# Shaping an Antibody Interface, Change by Change, on an AtuA-like Ferredoxin-Fold Protein

Target, an AtuA-like ferredoxin-fold domain-containing protein from bacteria: MKKLYDIAHSRAGDKGNTLMLSLIPYNEQDYQLLCEKITAEKVKKHLEGIVEGKVIRYELPNISALQFVCYNAMGGGVTTSLSIDTHGKSLSYALLEMKVDM
Starting antibody, heavy and light variable domains: VH: QVQLQESGPGLVKPSETLSVTCTVSGGSVDSPPFSWGWIRQPPGKGLEWIGSIAVLGLTGYNPSLKSRVTISVDTSKNQFSLKLSSVTAADTAVYYCARVLGKMTDVEGNTSSTRMDHWGQGTLVTVSS VL: DIQMTQSPSTLSASVGDSVTITCRASQSIYSYLAWYQQKPGKAPKLLIYKASNLASGVPSRFSGSGSGTEFTLTISSLQPDDFATYYCQQLYSLPFTFGQGTKLEIK

Predicted structure:
Amino acid sequence: MKKLYDIAHSRAGDKGNTLMLSLIPYNEQDYQLLCEKITAEKVKKHLEGIVEGKVIRYELPNISALQFVCYNAMGGGVTTSLSIDTHGKSLSYALLEMKVDM
Amino acid sequence: QVQLQESGPGLVKPSETLSVTCTVSGGSVDSPPFSWGWIRQPPGKGLEWIGSIAVLGLTGYNPSLKSRVTISVDTSKNQFSLKLSSVTAADTAVYYCARVLGKMTDVEGNTSSTRMDHWGQGTLVTVSS
Amino acid sequence: DIQMTQSPSTLSASVGDSVTITCRASQSIYSYLAWYQQKPGKAPKLLIYKASNLASGVPSRFSGSGSGTEFTLTISSLQPDDFATYYCQQLYSLPFTFGQGTKLEIK
């Protein structure tokens, strides 16, 4: 059982209350494994304390990456005073803590 | 609804850098579901995928060109650009930009399919002395 | 790299004919294949995605089939507007390679 940070890196960004998380495998050969294992449902469950709305996963095979668009993130009235850079960095680390059943 | 328009130099000398810009209208270059690609076609020949860029600056490049290619985004102008260094006559081609729609899946399992659904008109770049 | 091989390279047909163009992949690409139409001096136009789905605005006389390594584009009841060059493209793994093209000419 590995953590995502062992096989991938992540970037985070936001547009209003919508959180965008990327998941980029270090090796392109792992892209299909990530597609199989890291579903929108698993990400929603993993981030449920932060993301109140939908999670939509976009497969970007032209870049060998996944992107997750998470609606109503942090905007559920919790910590809107936090810096976006700080919050976004924290959430990409949180995503990378997911376990991968290899 | 979305429209893409390439602009390029027309003529580039060998060993210099080829630069082409794609202007996006009717949509946003930093919209999460899309990535933006470059494809080229030498005169009378087939199509070659060059690379793509997505939101957050993520790129994917054709390995055969990777050492010479840079793709970037300028969100303030709603544009993305291609630079290809150290060009030769083999780089003479029509350069196309295109929108790439990724495969989408939500929590309920609703899906869409990956496709390059909108293309620019293309711009010819000739590499010649 | 996954090689995409189209056949035939050139095809002659008359208005009203039905034609089939094939595309073979050097390894399985499952159903991650698109078909494009290109007329001289114009950009490619998406016809079919994921092997068999018609793109928006494409006439139903175009159809696609196949999976794995072998795919077909069928154009029934050819119209004058259909004489063009056709390309397949795999969208399974980088680099996203195209077939070499099939030119459909009027007989």

Residues are numbered sequentially along each chain, so antibody numbers do not follow a standard scheme. Binder residues are marked heavy or light; all others belong to the target.

The modelled site combined several kinds of surface. Strands supplied Arg11, Met20, Ile24, Arg57, Tyr58, Glu59 and Leu60, a mixture of charged and greasy side chains. A loop supplied Pro61, Asn62 and Ile63, and helices supplied Glu28, Gln32, Ala40, Glu41 and Lys44. The starting antibody had no reliable modelled pose, so its own contacts could not be described.

Structures and binding changes alike were computed, and no measurement has confirmed them. Each variant below was compared with the current lead, which at first was the starting antibody.

## Heavy Gly102→Leu and heavy Thr105→Ser

This variant changed two positions in the third heavy-chain loop, CDR-H3, and was predicted to boost binding. It became the current lead. No earlier contacts were available for comparison, but in the new model heavy Leu102 packed against Tyr58 and Leu60, while the backbone of heavy Ser105 hydrogen-bonded with the backbone of Arg57. Glycine has no side chain to bury, so leucine's greasy surface may have helped. The pair was tested together, so neither change can claim the gain.

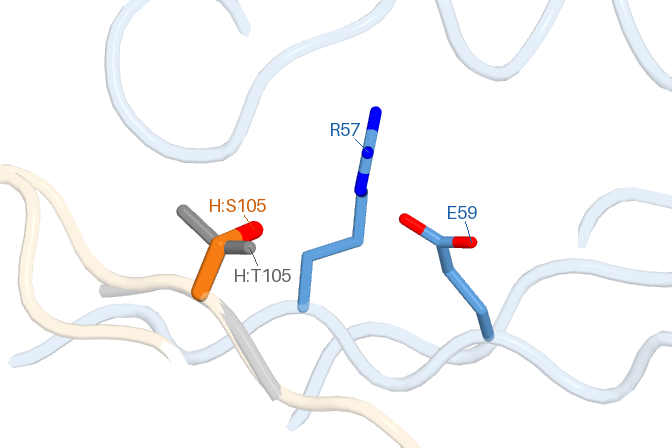
Close-up of heavy Thr105→Ser near Arg57 and Glu59, with the old side chain gray, the new one orange and the target blue. Dashes in these pictures mark polar contacts in a single prediction; some don't hold up in repeat predictions, and the text doesn't count them.

## Heavy Ser105→Arg and light Tyr92→Phe

Together, these changes were predicted to diminish binding greatly, and the current lead stayed in place. In that lead, heavy Ser105 made its backbone hydrogen bond with Arg57, and light Tyr92, in CDR-L3, only grazed Gln32. The variant gave no reliable pose, so the fate of both contacts is unknown. One possible reason is charge: heavy Arg105 would have put a second positive group near Arg57. The part played by light Phe92 cannot be separated.

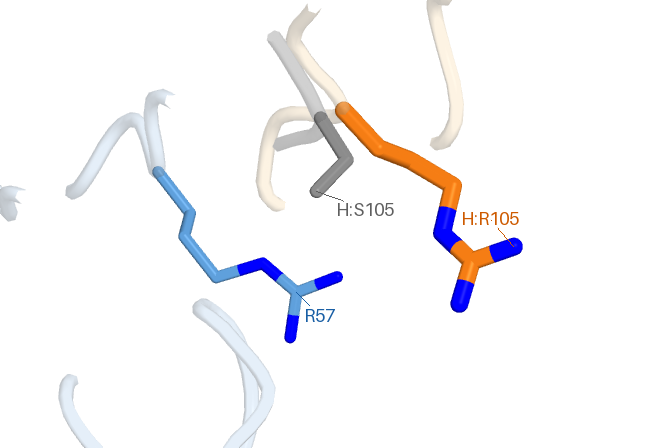
Close-up of heavy Ser105→Arg, with Arg57 of the target.

## Heavy Ser35→Ala and heavy Leu58→Thr

Binding was predicted to diminish with this pair, which was not carried forward. Heavy Ser35, in CDR-H1, had hydrogen-bonded to Asn62, and heavy Leu58, in CDR-H2, had packed among Arg11, Ile24 and Ile63. Alanine cannot make a side-chain hydrogen bond, and threonine is smaller and more polar than leucine, so the loss of either interaction could have contributed. The variant had no dependable pose to show which mattered more.

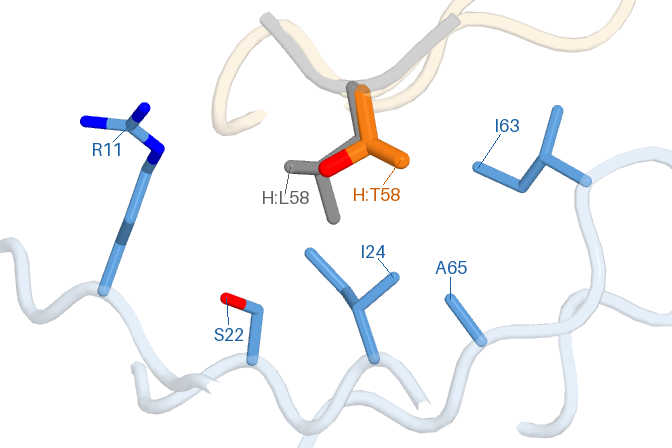
Close-up of heavy Leu58→Thr, with Arg11, Ser22, Ile24, Ile63 and Ala65 of the target.

## Heavy Ser52→Thr and heavy Gly60→Arg

This double change in CDR-H2 was predicted to diminish binding by a wide margin, leaving the current lead as it was. Heavy Ser52 had hydrogen-bonded to Asn62 and packed against it, while heavy Gly60 had sat lightly beside Asn62 and Ile63. Both replacements were larger, the arginine very much so, and crowding near the loop is a plausible explanation. With no trustworthy pose for the variant, that remains an inference about the pair.

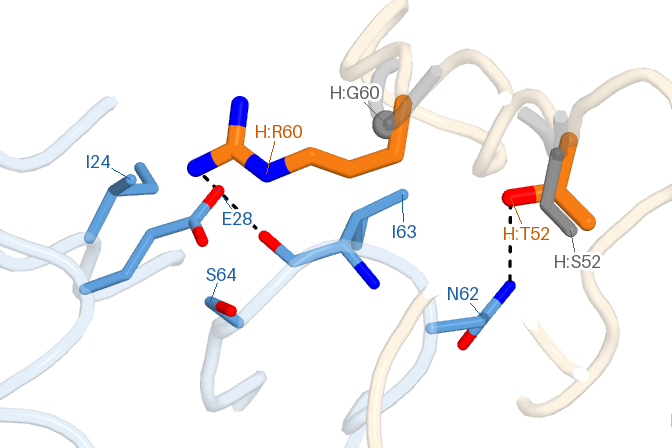
Close-up of heavy Gly60→Arg and heavy Ser52→Thr, with Ile24, Glu28, Asn62, Ile63 and Ser64 of the target.

## Heavy Val107→Ala and light Phe96→Trp

Here one change fell in CDR-H3 and the other in CDR-L3, and the pair was predicted to boost binding greatly. It became the current lead. Heavy Val107 had packed against Ala40, Glu41 and Lys44; the smaller Ala107 kept the last two. Light Phe96 had packed on Pro61 and Asn62, yet Trp96 showed no lasting contact in this model. Heavy Ser35 also lost its hydrogen bond to Asn62, and heavy Leu56 and Leu58 lost their packing on Arg11. The contacts therefore do not explain the gain, and the two changes cannot be ranked.

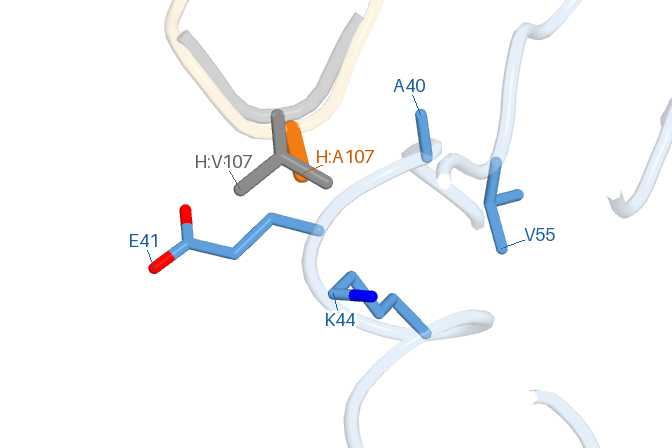
Close-up of heavy Val107→Ala, with Ala40, Glu41, Lys44 and Val55 of the target.

## Heavy Pro33→Ala

A single change in CDR-H1, this one was predicted to boost binding greatly, and it too was carried forward. Proline and alanine both packed on Tyr58, so the direct contact survived. Nearby, heavy Ser35 regained its hydrogen bond to Asn62, and heavy Ser52 packed on Asn62 and Ile63. Against that, heavy Val55 lost packing on Met20, and heavy Leu56 lost packing on Ser22. The smaller alanine may have let its neighbours settle better around the loop. Because nothing else changed, the predicted gain belongs to this substitution.

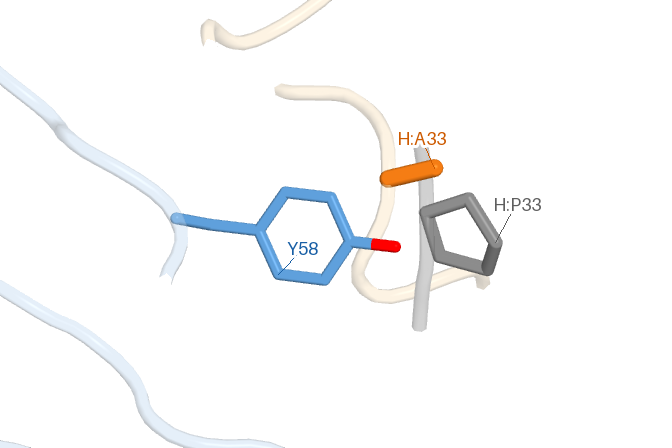
Close-up of heavy Pro33→Ala, with Tyr58 of the target.

## Heavy Gly60→Tyr and light Trp96→Tyr

This pair was predicted to diminish binding greatly, and the current lead was kept. In that lead, heavy Gly60 lay lightly against Asn62 and Ile63, while light Trp96 now packed on Pro61 and Asn62. The variant offered no reliable pose. Tyrosine adds considerable bulk at heavy 60 and gives up some aromatic surface at light 96; either could have hurt, but the test does not separate them.

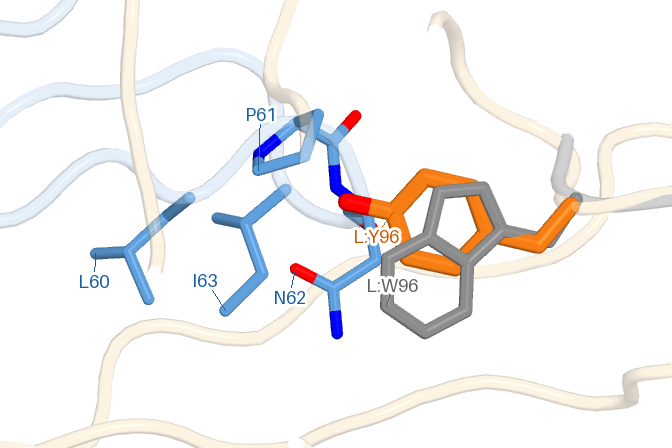
Close-up of light Trp96→Tyr laid onto the earlier design's pose, with Leu60, Pro61, Asn62 and Ile63 of the target.

## Heavy Leu102→Ile and heavy Ser105→Ala

A large loss of binding was predicted for these two CDR-H3 changes, so they were not adopted. Their own contacts hardly differed: Ile102 still packed on Tyr58 and Leu60, and Ala105 kept the backbone hydrogen bond with Arg57. The differences lay elsewhere. Heavy Ser35 lost its hydrogen bond to Asn62, and heavy Trp49 and Ser52 lost packing on that residue, while heavy Asp106 gained packing on Ile56. The weaker grip on Asn62 may be part of the reason, though the direct contacts do not show why it arose.

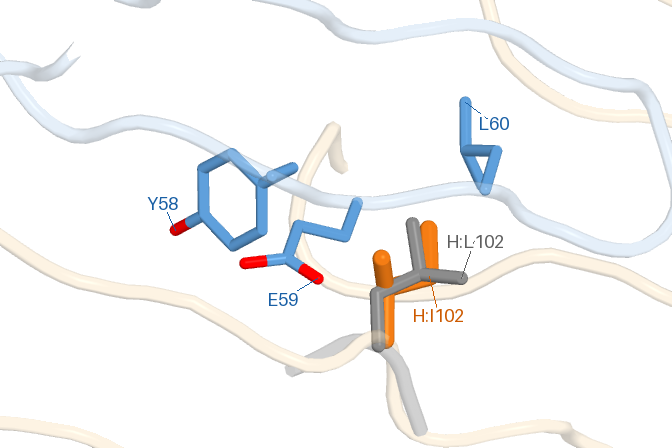
Close-up of heavy Leu102→Ile, with Tyr58, Glu59 and Leu60 of the target.

## Heavy Asp106→Tyr

This single CDR-H3 change was predicted to diminish binding, and the current lead remained. Asp106 had only skimmed Ala40 and Val55, whereas Tyr106 packed on Ile56. An aromatic ring against a greasy residue sounds favorable, so the contacts do not explain the loss. The case is a useful warning that an added contact need not mean stronger predicted binding.

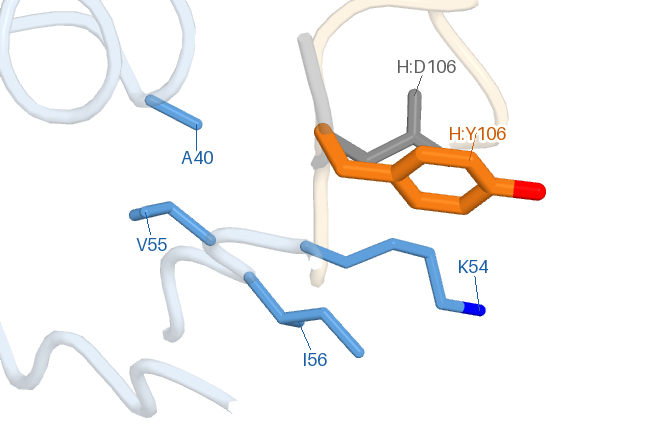
Close-up of heavy Asp106→Tyr, with Ala40, Lys54, Val55 and Ile56 of the target.

## Heavy Met104→Tyr

Predicted binding was essentially unchanged by this substitution, and the current lead kept methionine. Both side chains packed on Ile56 and Tyr58. Methionine is flexible and greasy, tyrosine flat and aromatic, but both are large enough to cover this pair, which probably explains why the exchange was neutral.

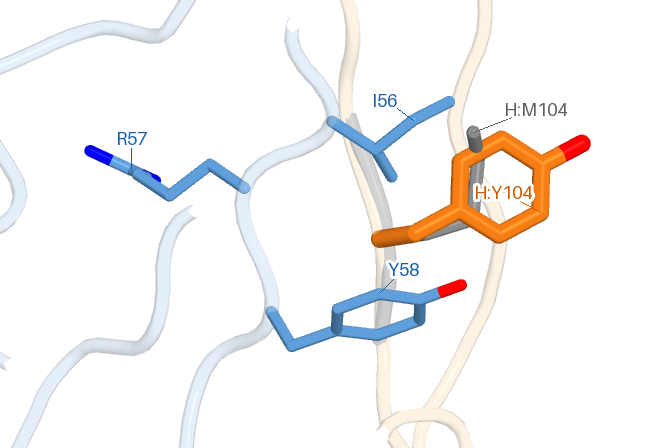
Close-up of heavy Met104→Tyr, with Ile56, Arg57 and Tyr58 of the target.

## Light Ser93→Gly and light Leu94→Ile

These neighbouring CDR-L3 changes were predicted to leave binding about level, and they were not carried forward. Ser93 had only brushed Pro61, and Gly93 made no lasting contact. Leu94 had shared a backbone hydrogen bond with Pro61; Ile94 instead packed on Asn62, Ile63 and Ser64. Meanwhile, heavy Ser35 lost its hydrogen bond to Asn62 and heavy Ser52 its packing there. The new packing may have offset these losses.

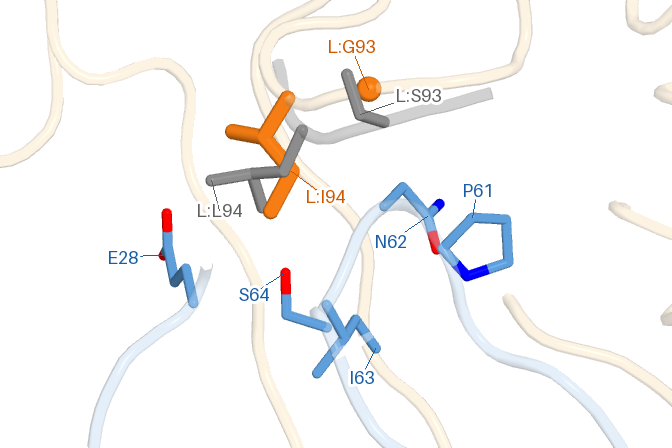
Close-up of light Leu94→Ile and light Ser93→Gly, with Glu28, Pro61, Asn62, Ile63 and Ser64 of the target.

## Heavy Ser52→Glu and heavy Gly60→Arg

This CDR-H2 pair was predicted to diminish binding greatly, and the current lead stood. Glu52 kept the hydrogen bond to Asn62 and the packing on it, but not the packing on Ile63. Arg60 formed a salt bridge with Glu28, hydrogen-bonded to the backbone of Asn62, and packed on both residues and Ile63. Elsewhere, heavy Ser35 lost its hydrogen bond to Asn62, heavy Gly57 its backbone hydrogen bond to Arg11, and heavy Leu58 its packing on Arg11. The bulkier side chains may have disturbed these established contacts, at a cost the new ones did not repay.

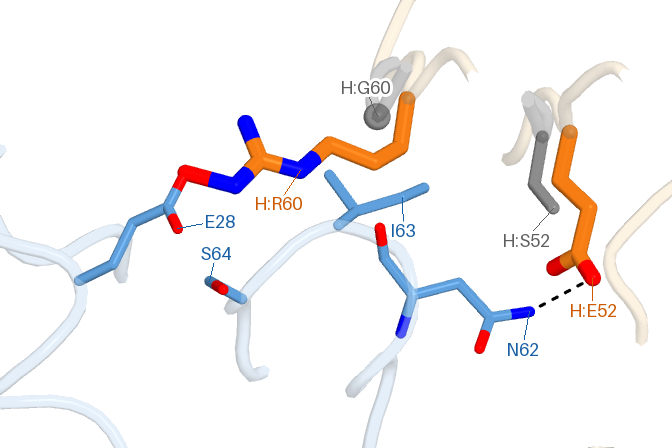
Close-up of heavy Gly60→Arg and heavy Ser52→Glu, with Glu28, Asn62, Ile63 and Ser64 of the target.

## Light Ser93→Gly and light Leu94→Lys

Predicted binding stayed about the same with this pair, and the current lead was retained. Gly93 grazed Pro61 much as Ser93 had. Lys94 gave up the backbone hydrogen bond with Pro61 but packed on Glu28 and Asn62 and formed a salt bridge with Glu28, a sensible match of opposite charges. Heavy Ser35 lost its hydrogen bond to Asn62, and heavy Ser52 lost packing on Asn62 and Ile63, which may have cancelled the benefit.

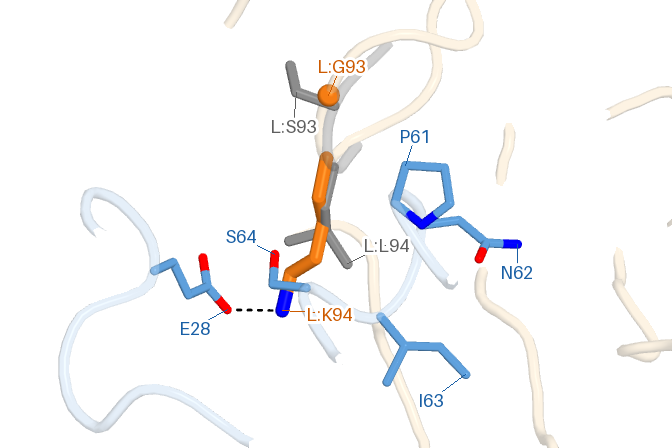
Close-up of light Leu94→Lys and light Ser93→Gly, with Glu28, Pro61, Asn62, Ile63 and Ser64 of the target.

## Light Tyr92→His

This lone CDR-L3 change was predicted to make little difference to binding, and tyrosine stayed in the current lead. Tyr92 had packed on Gln32. His92 did so too, and added hydrogen bonds to Gln32 through both its backbone and its side chain. Hydrogen bonds at an exposed, polar spot often replace bonds to water, which may be why they brought no predicted gain.

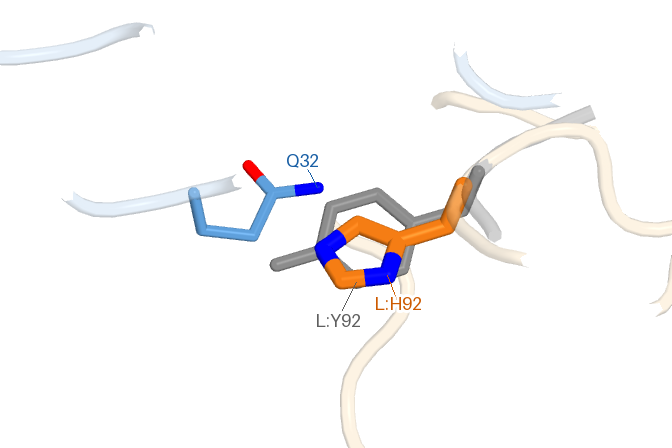
Close-up of light Tyr92→His, with Gln32 of the target.

## Heavy Ser52→Leu and light Trp96→Thr

Binding was predicted to diminish with this pair, and the current lead was left unchanged. Leu52 still packed on Asn62 and Ile63 but lost serine's hydrogen bond to Asn62. Thr96 had no lasting contact where Trp96 had packed on Pro61 and Asn62. Heavy Ser35 also lost its hydrogen bond to Asn62, while heavy Leu56 exchanged some packing partners. Less polar and aromatic contact with the loop fits the result, without dividing the blame.

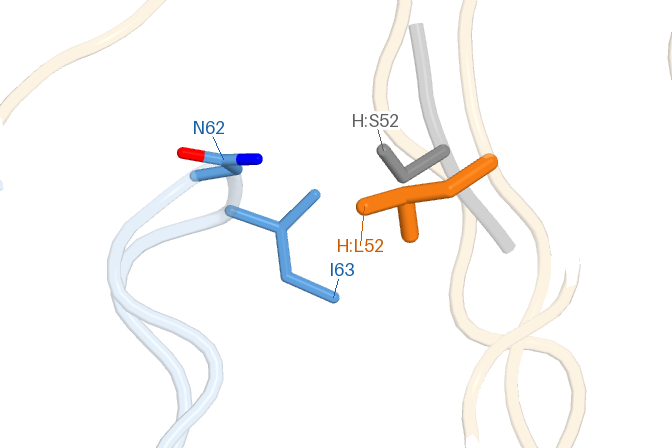
Close-up of heavy Ser52→Leu, with Asn62 and Ile63 of the target.

## The final antibody

The overall best was the variant that introduced heavy Pro33→Ala. It also carried heavy Leu102, Ser105 and Ala107 and light Trp96, and its binding was predicted to be far stronger than that of the starting antibody.

Final antibody, heavy and light variable domains: VH: QVQLQESGPGLVKPSETLSVTCTVSGGSVDSPAFSWGWIRQPPGKGLEWIGSIAVLGLTGYNPSLKSRVTISVDTSKNQFSLKLSSVTAADTAVYYCARVLLKMSDAEGNTSSTRMDHWGQGTLVTVSS VL: DIQMTQSPSTLSASVGDSVTITCRASQSIYSYLAWYQQKPGKAPKLLIYKASNLASGVPSRFSGSGSGTEFTLTISSLQPDDFATYYCQQLYSLPWTFGQGTKLEIK

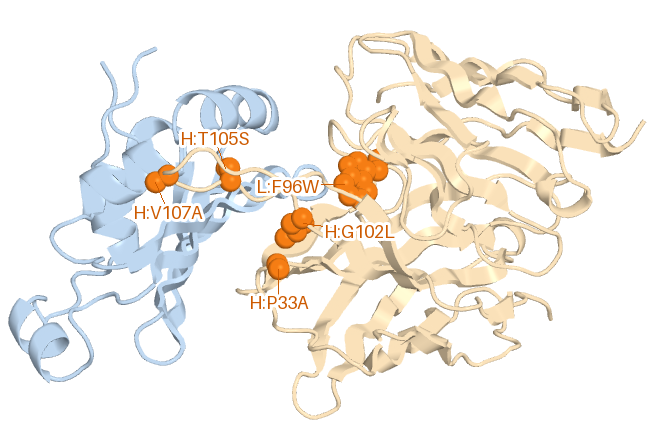
The whole final complex, with the target pale blue, the antibody pale orange and the side chains that differ from the start shown as orange spheres.

## What this target wants from a binder

The predictions favor a close, orderly fit around the Pro61–Asn62–Ile63 loop. Small, polar heavy Ser35 and Ser52 both hydrogen-bonded to Asn62, and every variant that replaced either one scored worse, though always with a second change. Heavy Gly60 is best left small: arginine and tyrosine both accompanied large predicted losses, even when arginine gained a salt bridge. At light 96, tryptophan is favored for its broad aromatic surface, again with partner changes clouding the evidence.

Along the strands, greasy side chains suit heavy 58, beside Arg11, Ile24 and Ile63, and heavy 102, beside Tyr58 and Leu60. Leucine served at both. Heavy 104 accepted methionine or tyrosine against Ile56 and Tyr58. Heavy Lys103, never varied, paired its positive charge with Glu59. Heavy Ser105 is the safer choice beside Arg57, although its replacements were tested only in pairs.

Small alanine is clearly favored at heavy 33 and, less certainly, at heavy 107. Heavy Asp106 is better kept than exchanged for tyrosine. Light 92 to 94 looked more forgiving, since several substitutions there were neutral. Above all, the predictions advise against trading the contacts around Asn62 for bulk, or for a new charge pair at the edge.